# Substitutions in a nanobody designed against a bacterial M15 peptidase

The target, a bacterial peptidase M15 or one domain of it: MKPRFGEHFLCEEFACPCCGVALMDRDFMIALNRLRALAGRPIWVNSGFRCFNHNYAIGGAPGSQHMAGRAADIIIVGLTLNEMVELAEQVDAFRDGGIGVYPKKGFIHVDSRGRRARWKE

The starting nanobody: QVQLQESGGGLVQAGGSLRLSCAASGSISSLANAGWYRQAPGKQRELVAHSNVSGNTTYADSVKGRFTISRDNAKNTVYLQMNSLKPEDTAVYYCNAVILNVGNVVTEYWGQGTQVTVSS

Computed backbone of the complex, before any changes:
């Protein structure tokens, strides 16, 4: 059996493509599994854990929550981007954390940074 | 609304190369995720290669180093370059894409498949 982060996610889904490391924060993964249960539909993980080298190479922020395993870029299939945000707002860690919307790329970012942040790129 | 069309399949000798293309058409705002799956007779469909909009790629272990996925976002097209082909690569290859449509809904689509046959 492949290792999992909770009921709905394989650990490999969050692996950094550069090094294969998937060091995800436990409380973040509890929140993401809650979001998955609330959505009642599959969630694609476009980016989970990022090592320093990968984050730098893709132009990620120096303090990116992805490097701490407290963020993911996700798609909830069959929803609009606004609907994805509305669901994420119902999860305490994401409501009180970061939610970013990427209209040209078709995904949202969620994180458990511990302070509310909202952006659109 | 949205259609995926694969091309580039065919018959090739072992050790040869093929390049598959998958063009998305219709009411598309952007191509978010895309990949290639394959299914041989009597087997389950398996992931071959996947590319997301952030540039992350994933390959099945059996094709690493031989296959390369790439994408052209301006043309809403994804490619699979298949080198050093082996008879065990024989399968129907399916394009899969997650597409942001013009209605701001993100939806998954599948192509009809293209046959790849590798003879010894």
């Amino acid at each position: 059996m492949k290792p999992r982060f909770g009921e709905h996610f394989l650990c490999e889904e969050f692996a950094c493509p550069c090094c294969g490391v998937a060091l995800m924060d436990r409380d973040f993964m509890i929140a993401l599994n809650r979001l998955r249960a609330l959505a009642g539909r599959p969630i694609w993980v476009n980016s989970g854990f990022r090592c320093f080298n990968h984050n730098y190479a893709i132009g990620g922020a120096p303090g990116s929550q992805h490097m701490a395993g407290r963020a993911a870029d996700i798609i909830i299939v069959g929803l609009t981007l606004n609907e994805m945000v509305e669901l994420a707002e119902q999860v305490d860690a994401f409501r009180d954390g970061g939610i970013g919307v990427y209209p040209k790329k078709g995904f949202i970012h969620v994180d458990s940074r511990g302070r509310r942040a909202r952006w659109k790129e | 609304q949205v259609q995926l069309q694969e091309s580039g399949g065919g018959l090739v000798q072992a050790g040869g190369s093929l390049r598959l293309s998958c063009a998305a058409s219709g009411s598309i705002s952007s191509l978010a995720n895309a990949g290639w799956y394959r299914q041989a007779p009597g087997k389950q469909r398996e992931l071959v290669a996947h590319s997301n909009v952030s540039g992350n790629t994933t390959y099945a272990d059996s094709v690493k180093g031989r296959f390369t996925i790439s994408r052209d976002n301006a043309k809403n097209t994804v490619y699979l370059q298949m080198n050093s082909l082996k008879p065990e690569d024989t399968a129907v290859y399916y394009c899969n894409a997650v597409i942001l449509n013009v209605g701001n809904v993100v939806t998954e689509y599948w192509g009809q498949g293209t046959q790849v046959t590798v003879s010894s």

Residues are numbered sequentially along each chain, without an antibody numbering scheme. The target site centres on strands carrying Trp44, Asn46, Ile75, Gly106 and Phe107, bordered by loops and helices. The nanobody meets it with three binding loops, CDR1 to CDR3. Its Asn33 hydrogen-bonds to target Asn46, and its Val98 rests against target Trp44 and Ile75.

All structures and binding effects here come from calculation rather than experiment. Each step alters the nanobody and is compared with the current lead, the best design up to that point.

Step 1. His50→Trp and Ser54→His alter CDR2, where His50 lies against target Trp44 and Ser54 grazes target Asp73 and Phe107. The pair is predicted to diminish binding. The variant cannot be placed reliably on the target. Tryptophan may be too bulky beside Trp44, though either substitution could be responsible.

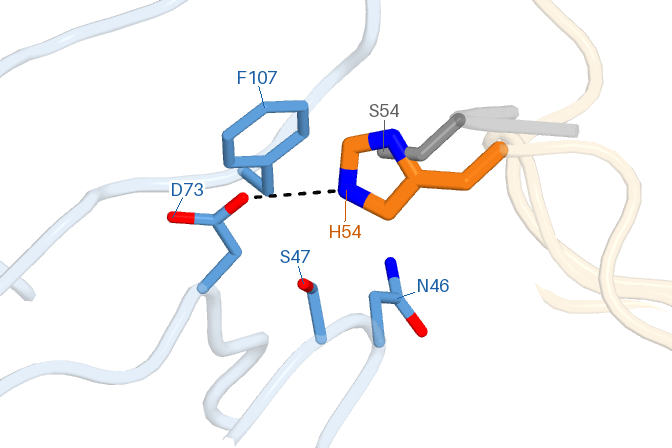
Ser54→His near target Asn46, Asp73 and Phe107, with the old side chain gray, the new one orange and target residues blue. Throughout, dashed lines are the polar contacts of just the one model drawn; some don't hold up in repeat predictions, and the text doesn't count them.

Step 2. Asn52→Asp changes a CDR2 residue that sits against target Asn46 and hydrogen-bonds to its backbone. The modelled interface deteriorates sharply, leaving no dependable pose. Aspartate keeps the shape but exchanges a hydrogen-bond donor for a negative charge, probably a poor match for this stretch of backbone.

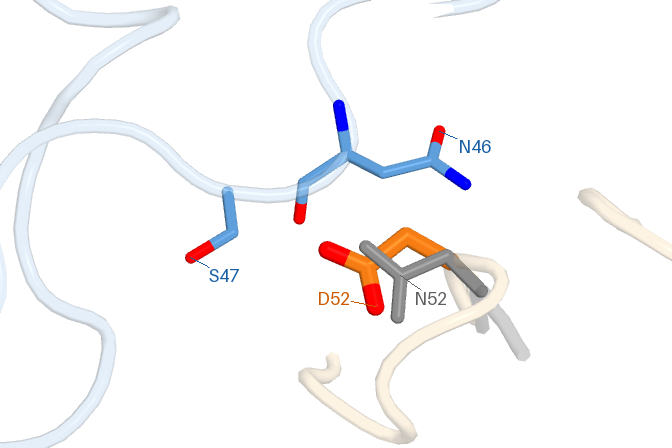
Asn52→Asp, overlaid on the lead's pose, with target Asn46 and Ser47.

Step 3. Val105→Tyr and Val106→Thr alter CDR3. Val105 rests on target Gly78, while Val106 contacts target Ile75 and Met84 and forms backbone hydrogen bonds with Gly78 and Leu79. Predicted binding diminishes greatly, and the arrangement of the complex becomes uncertain. Threonine may bring an unwelcome hydroxyl to a nonpolar patch, or tyrosine may crowd the target loop.

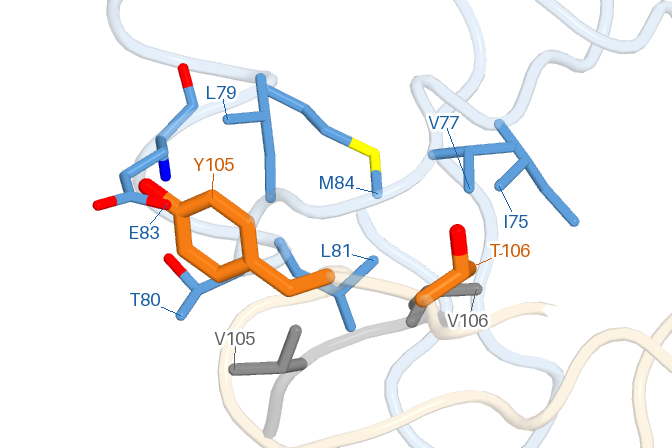
Val105→Tyr and Val106→Thr, overlaid on the lead's pose, near target Ile75, Leu79 and Met84.

Step 4. Ser54→Pro and Val105→Phe replace the residues that brush target Asp73 and Phe107 and lie on target Gly78, respectively. The modelled interface deteriorates severely, with no clear docking position. Proline could distort CDR2. Both aromatic residues tried at 105 accompany large losses, but neither is tested alone.

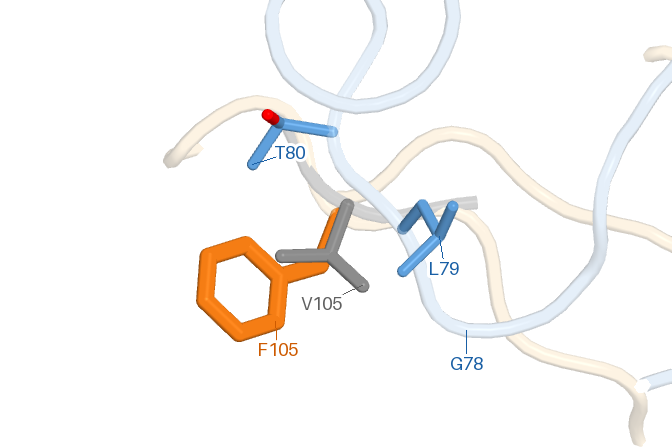
Val105→Phe, overlaid on the lead's pose, with target Gly78, Leu79 and Thr80.

Step 5. Asn104→Ala and Glu108→Leu remove polar groups from CDR3. Asn104 lightly touches target Leu79, Thr80 and Leu81, and Glu108 skims target Trp44 and Val77. Together they are predicted to diminish binding greatly. No trustworthy pose results, and such faint original contacts do not explain the loss.

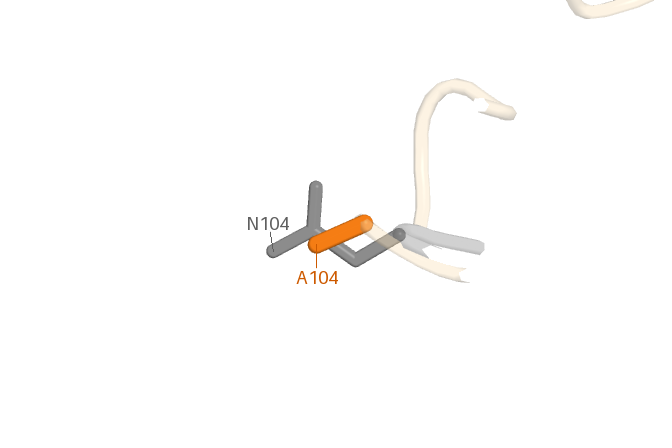
Asn104→Ala, with no target residue near enough to be drawn.

Step 6. Asn56→Leu is paired with Asn104→Met at the margin of the site. In CDR2, Asn56 lies against target Pro17 and hydrogen-bonds to the backbone of target Asn46. The modelled interface deteriorates, and the variant's placement is unresolved. Leucine's side chain cannot hydrogen-bond, a plausible cause, although methionine may contribute.

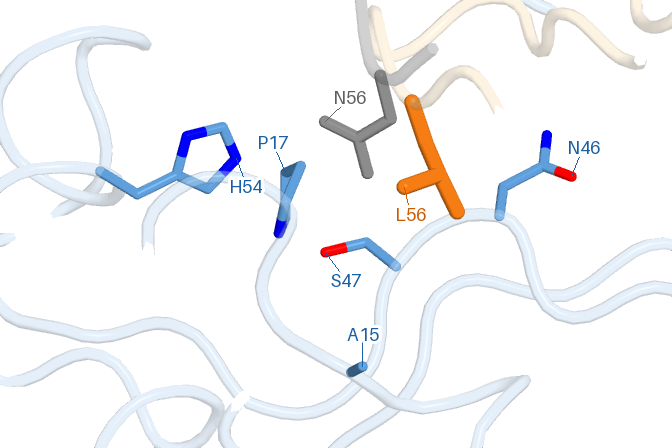
Asn56→Leu among target Pro17, Asn46, Ser47 and His54.

Step 7. Ser30→Thr changes a CDR1 residue that hydrogen-bonds to the backbone of target Lys104, and Ser54→Leu changes the light contact with target Asp73 and Phe107. The combination is predicted to boost binding and becomes the current lead. Thr30 keeps the hydrogen bond and also rests against target Lys105, while Leu54 settles against target Asn46 and Phe107. Both add nonpolar surface, so either or both may account for the gain.

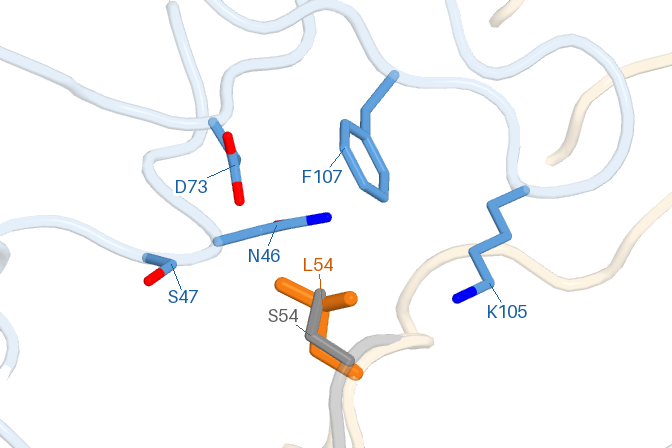
Ser54→Leu near target Asn46, Asp73 and Phe107.

Step 8. Leu100→Ile alters a CDR3 residue that, in the current lead, only grazes target Pro103 and Gly106. Predicted binding diminishes. Ile100 does sit against Gly106, but the nanobody's Thr30 loses its contact with target Lys105. Branching nearer the backbone may shift the fit, so that a contact gained here costs one elsewhere.

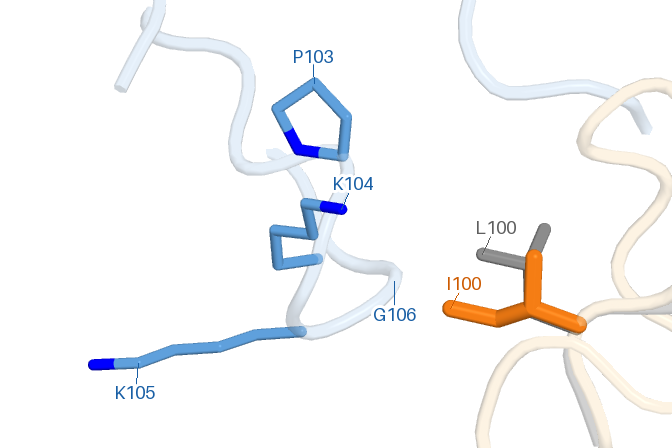
Leu100→Ile beside target Pro103, Lys104, Lys105 and Gly106.

Step 9. His50→Tyr and Glu108→Trp place larger rings near target Trp44, which His50 contacts directly and Glu108 only brushes. The modelled interface deteriorates markedly, and no convincing pose remains. Crowding around Trp44 would also fit step 1, but the two substitutions cannot be separated.

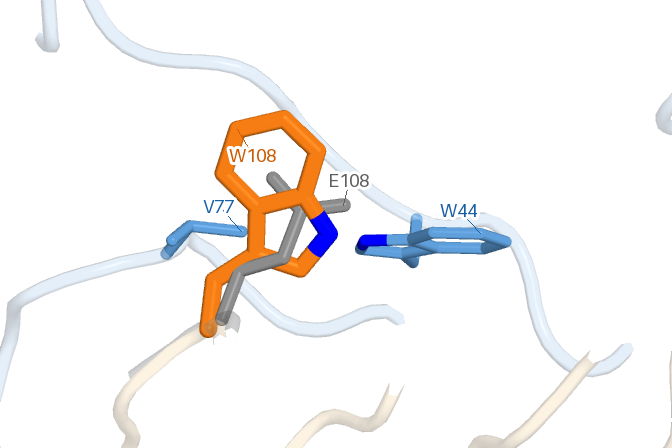
Glu108→Trp, overlaid on the lead's pose, with target Trp44 and Val77.

Step 10. Asn56→Thr replaces the residue spanning target Pro17 and Asn46, and Asn96→Phe replaces a CDR3 residue just touching target Trp44. These are predicted to diminish binding substantially. The geometry of the complex is left uncertain. Threonine may be too short to preserve the hydrogen bond, or phenylalanine too large for its surroundings.

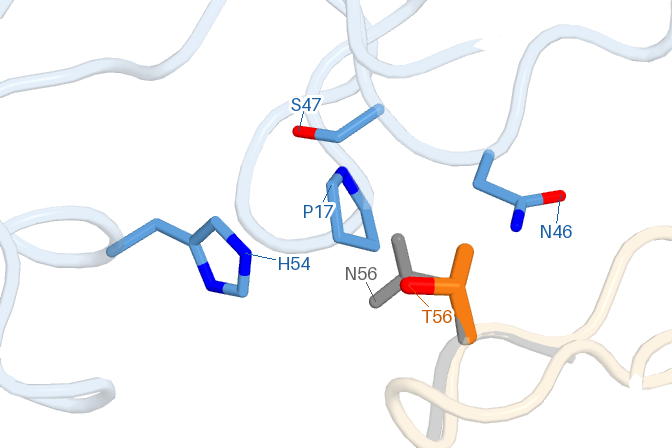
Asn56→Thr near target Pro17, Asn46 and Ser47.

Step 11. Asn56→Lys again changes the partner of target Pro17 and Asn46, while Glu108→Ala trims the side chain skimming target Trp44 and Val77. A large deterioration of the modelled interface follows, without a reliable pose. Leucine, threonine and lysine all lack asparagine's amide, suggesting that it matters at 56, though each arrives with a second substitution.

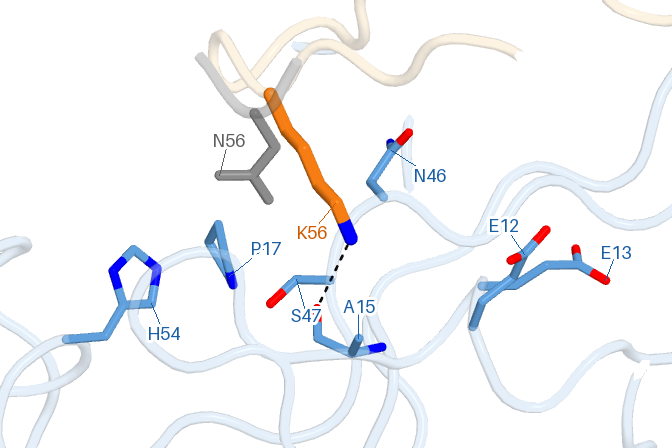
Asn56→Lys near target Glu12, Glu13, Pro17 and Asn46.

Step 12. Leu54→Gly removes the side chain resting on target Asn46 and Phe107. This is predicted to diminish binding, and the variant has no well-defined position. The single substitution supports a role for leucine's nonpolar contact, although glycine may also loosen CDR2.

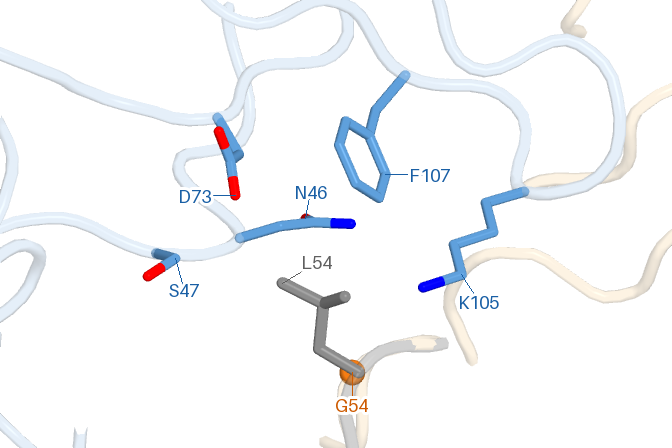
Leu54→Gly near target Asn46, Lys105 and Phe107.

Step 13. Asn52→Gln and Val53→Leu lengthen adjacent CDR2 residues. Asn52 hydrogen-bonds to the backbone of target Asn46, and Val53 nestles against target Lys105 and Phe107. The modelled interface deteriorates steeply, and docking is uncertain. Both keep their chemical character, so the extra length at one or both positions is the likely problem.

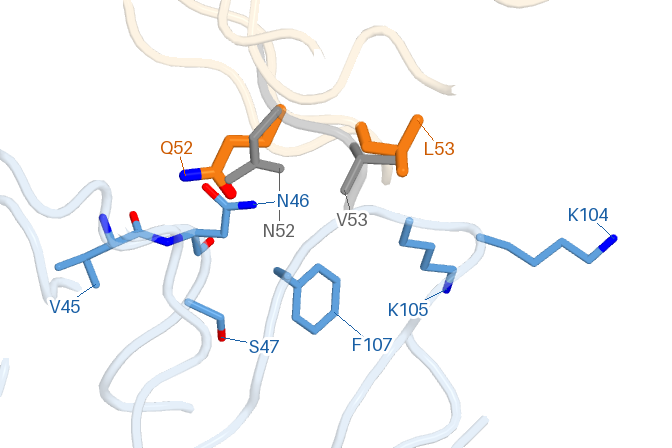
Asn52→Gln and Val53→Leu, overlaid on the lead's pose, near target Asn46, Lys105 and Phe107.

Step 14. Asn96→Tyr and Asn104→Thr alter CDR3 residues in faint contact with target Trp44 and target residues 79 to 81, respectively. Predicted binding diminishes sharply, with no credible pose. The contacts offer little explanation, though a change in the shape of CDR3 is possible.

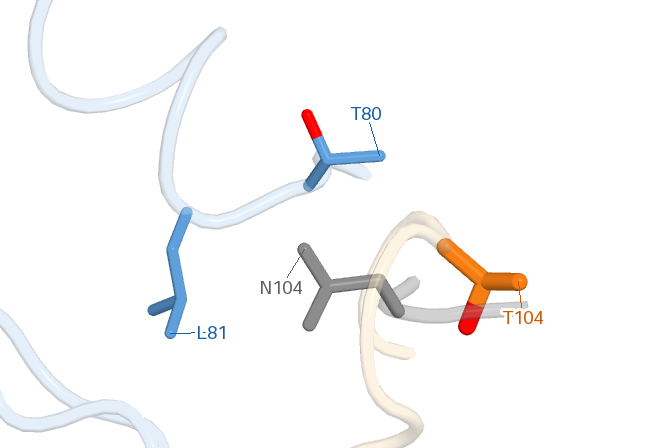
Asn104→Thr, overlaid on the lead's pose, with target Thr80 and Leu81.

Step 15. Asn52→Gln returns with Val53→Tyr, changing the contacts with target Asn46 and with target Lys105 and Phe107. The pair is predicted to diminish binding greatly, and the variant cannot be positioned with assurance. Glutamine is shared with step 13, but both variants also enlarge residue 53, so the cause remains ambiguous.

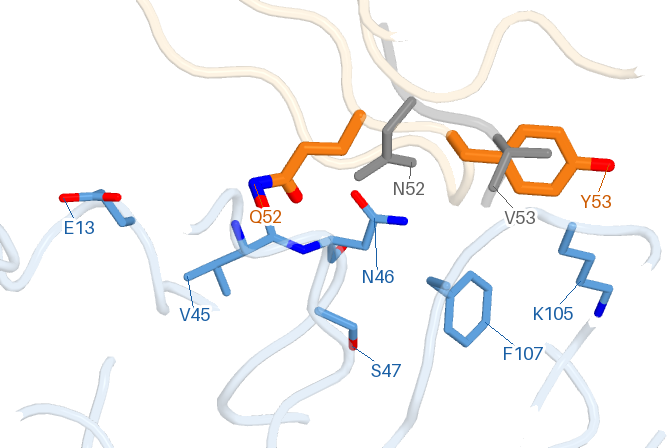
Asn52→Gln and Val53→Tyr near target Asn46, Lys105 and Phe107.

Step 16. Gly103→Asn adds a side chain at a CDR3 position with no consistent target contact. The modelled interface improves, and this variant becomes the current lead. Asn103 only grazes target Thr80, which hardly explains the gain. Replacing flexible glycine may steady the loop.

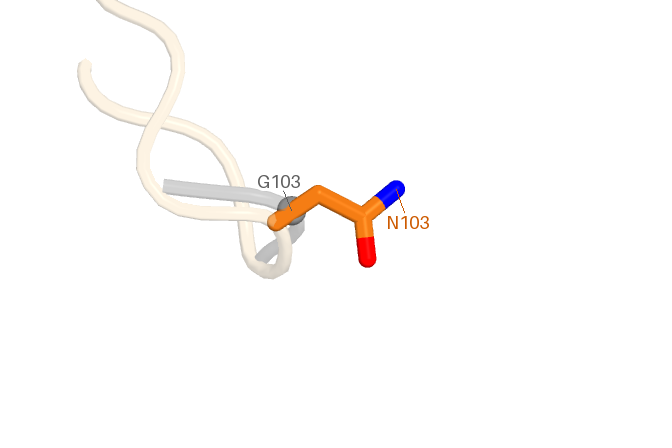
Gly103→Asn, with no target residue near enough to be drawn.

Step 17. Asn52→Tyr puts an aromatic ring in place of the amide that hydrogen-bonds to the backbone of target Asn46. The modelled interface deteriorates severely, and no reliable pose emerges. Taken with the aspartate and glutamine variants, this suggests that the position needs both the size and the neutral amide of asparagine.

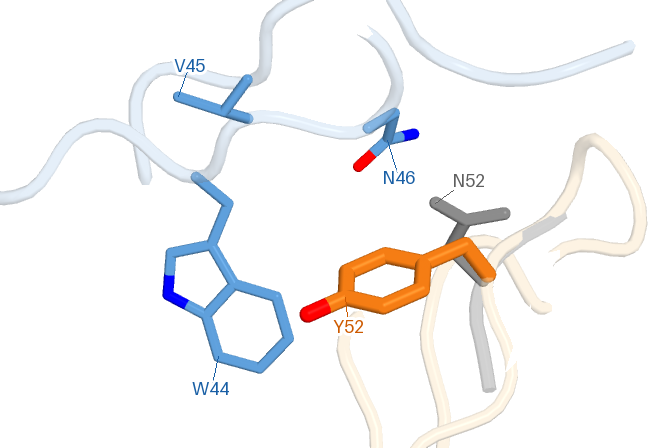
Asn52→Tyr beside target Trp44, Val45 and Asn46.

Step 18. Thr58→Lys changes a CDR2 residue with no lasting target contact, and Leu100→Met changes the one grazing target Pro103 and Gly106. The pair is predicted to boost binding greatly and becomes the current lead. Lys58 just reaches target Glu12 and Glu13, where opposite charges may attract. Met100 lies against Gly106, as isoleucine did, but here the nanobody's Thr30 keeps its contact with target Lys105, perhaps because unbranched methionine adapts more easily. Neither substitution can be credited alone.

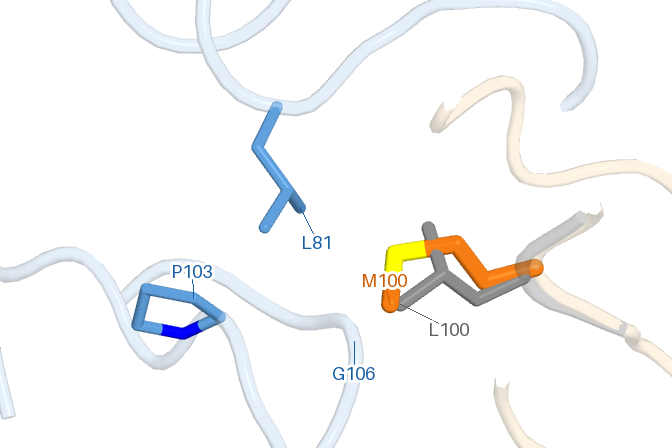
Leu100→Met with target Leu81, Pro103 and Gly106.

The design from step 18 is the best overall, carrying Ser30→Thr, Ser54→Leu, Thr58→Lys, Leu100→Met and Gly103→Asn. Its interface is modelled with confidence, and its predicted binding is far better than that of the starting nanobody.

The final sequence: QVQLQESGGGLVQAGGSLRLSCAASGSISTLANAGWYRQAPGKQRELVAHSNVLGNTKYADSVKGRFTISRDNAKNTVYLQMNSLKPEDTAVYYCNAVIMNVNNVVTEYWGQGTQVTVSS

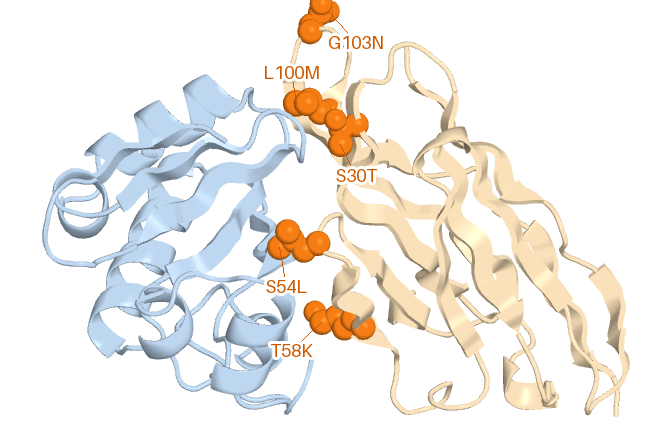
The final complex, with the target pale blue, the nanobody pale orange and the side chains that differ from the start as orange spheres.

For this target, the predictions favor a binder that surrounds target Asn46 with compact hydrogen-bonding amides, at nanobody positions 33, 52 and 56. The evidence is strongest for Asn52. Around this polar centre they favor moderately sized nonpolar side chains: the nanobody's Val53 and Leu54 on target Phe107, Val98 on target Trp44 and Ile75, and Met100 on target Gly106. The nanobody's Val105 and Val106 hold the target loop around Gly78, while His50 covers target Trp44.

At the edges, the favored design has a small hydroxyl-bearing residue at 30 for the backbone of target Lys104, asparagine at 103, and a positive charge at 58 near target Glu12 and Glu13. Of these, only Asn103 is tested alone.

The predictions argue against replacing Asn52, stripping the side chain from 54, or putting isoleucine at 100. More tentatively, since the evidence comes from paired substitutions, they discourage enlarging 50, 53, 96 or 105, making 106 polar, and replacing Asn56, Asn104 or Glu108.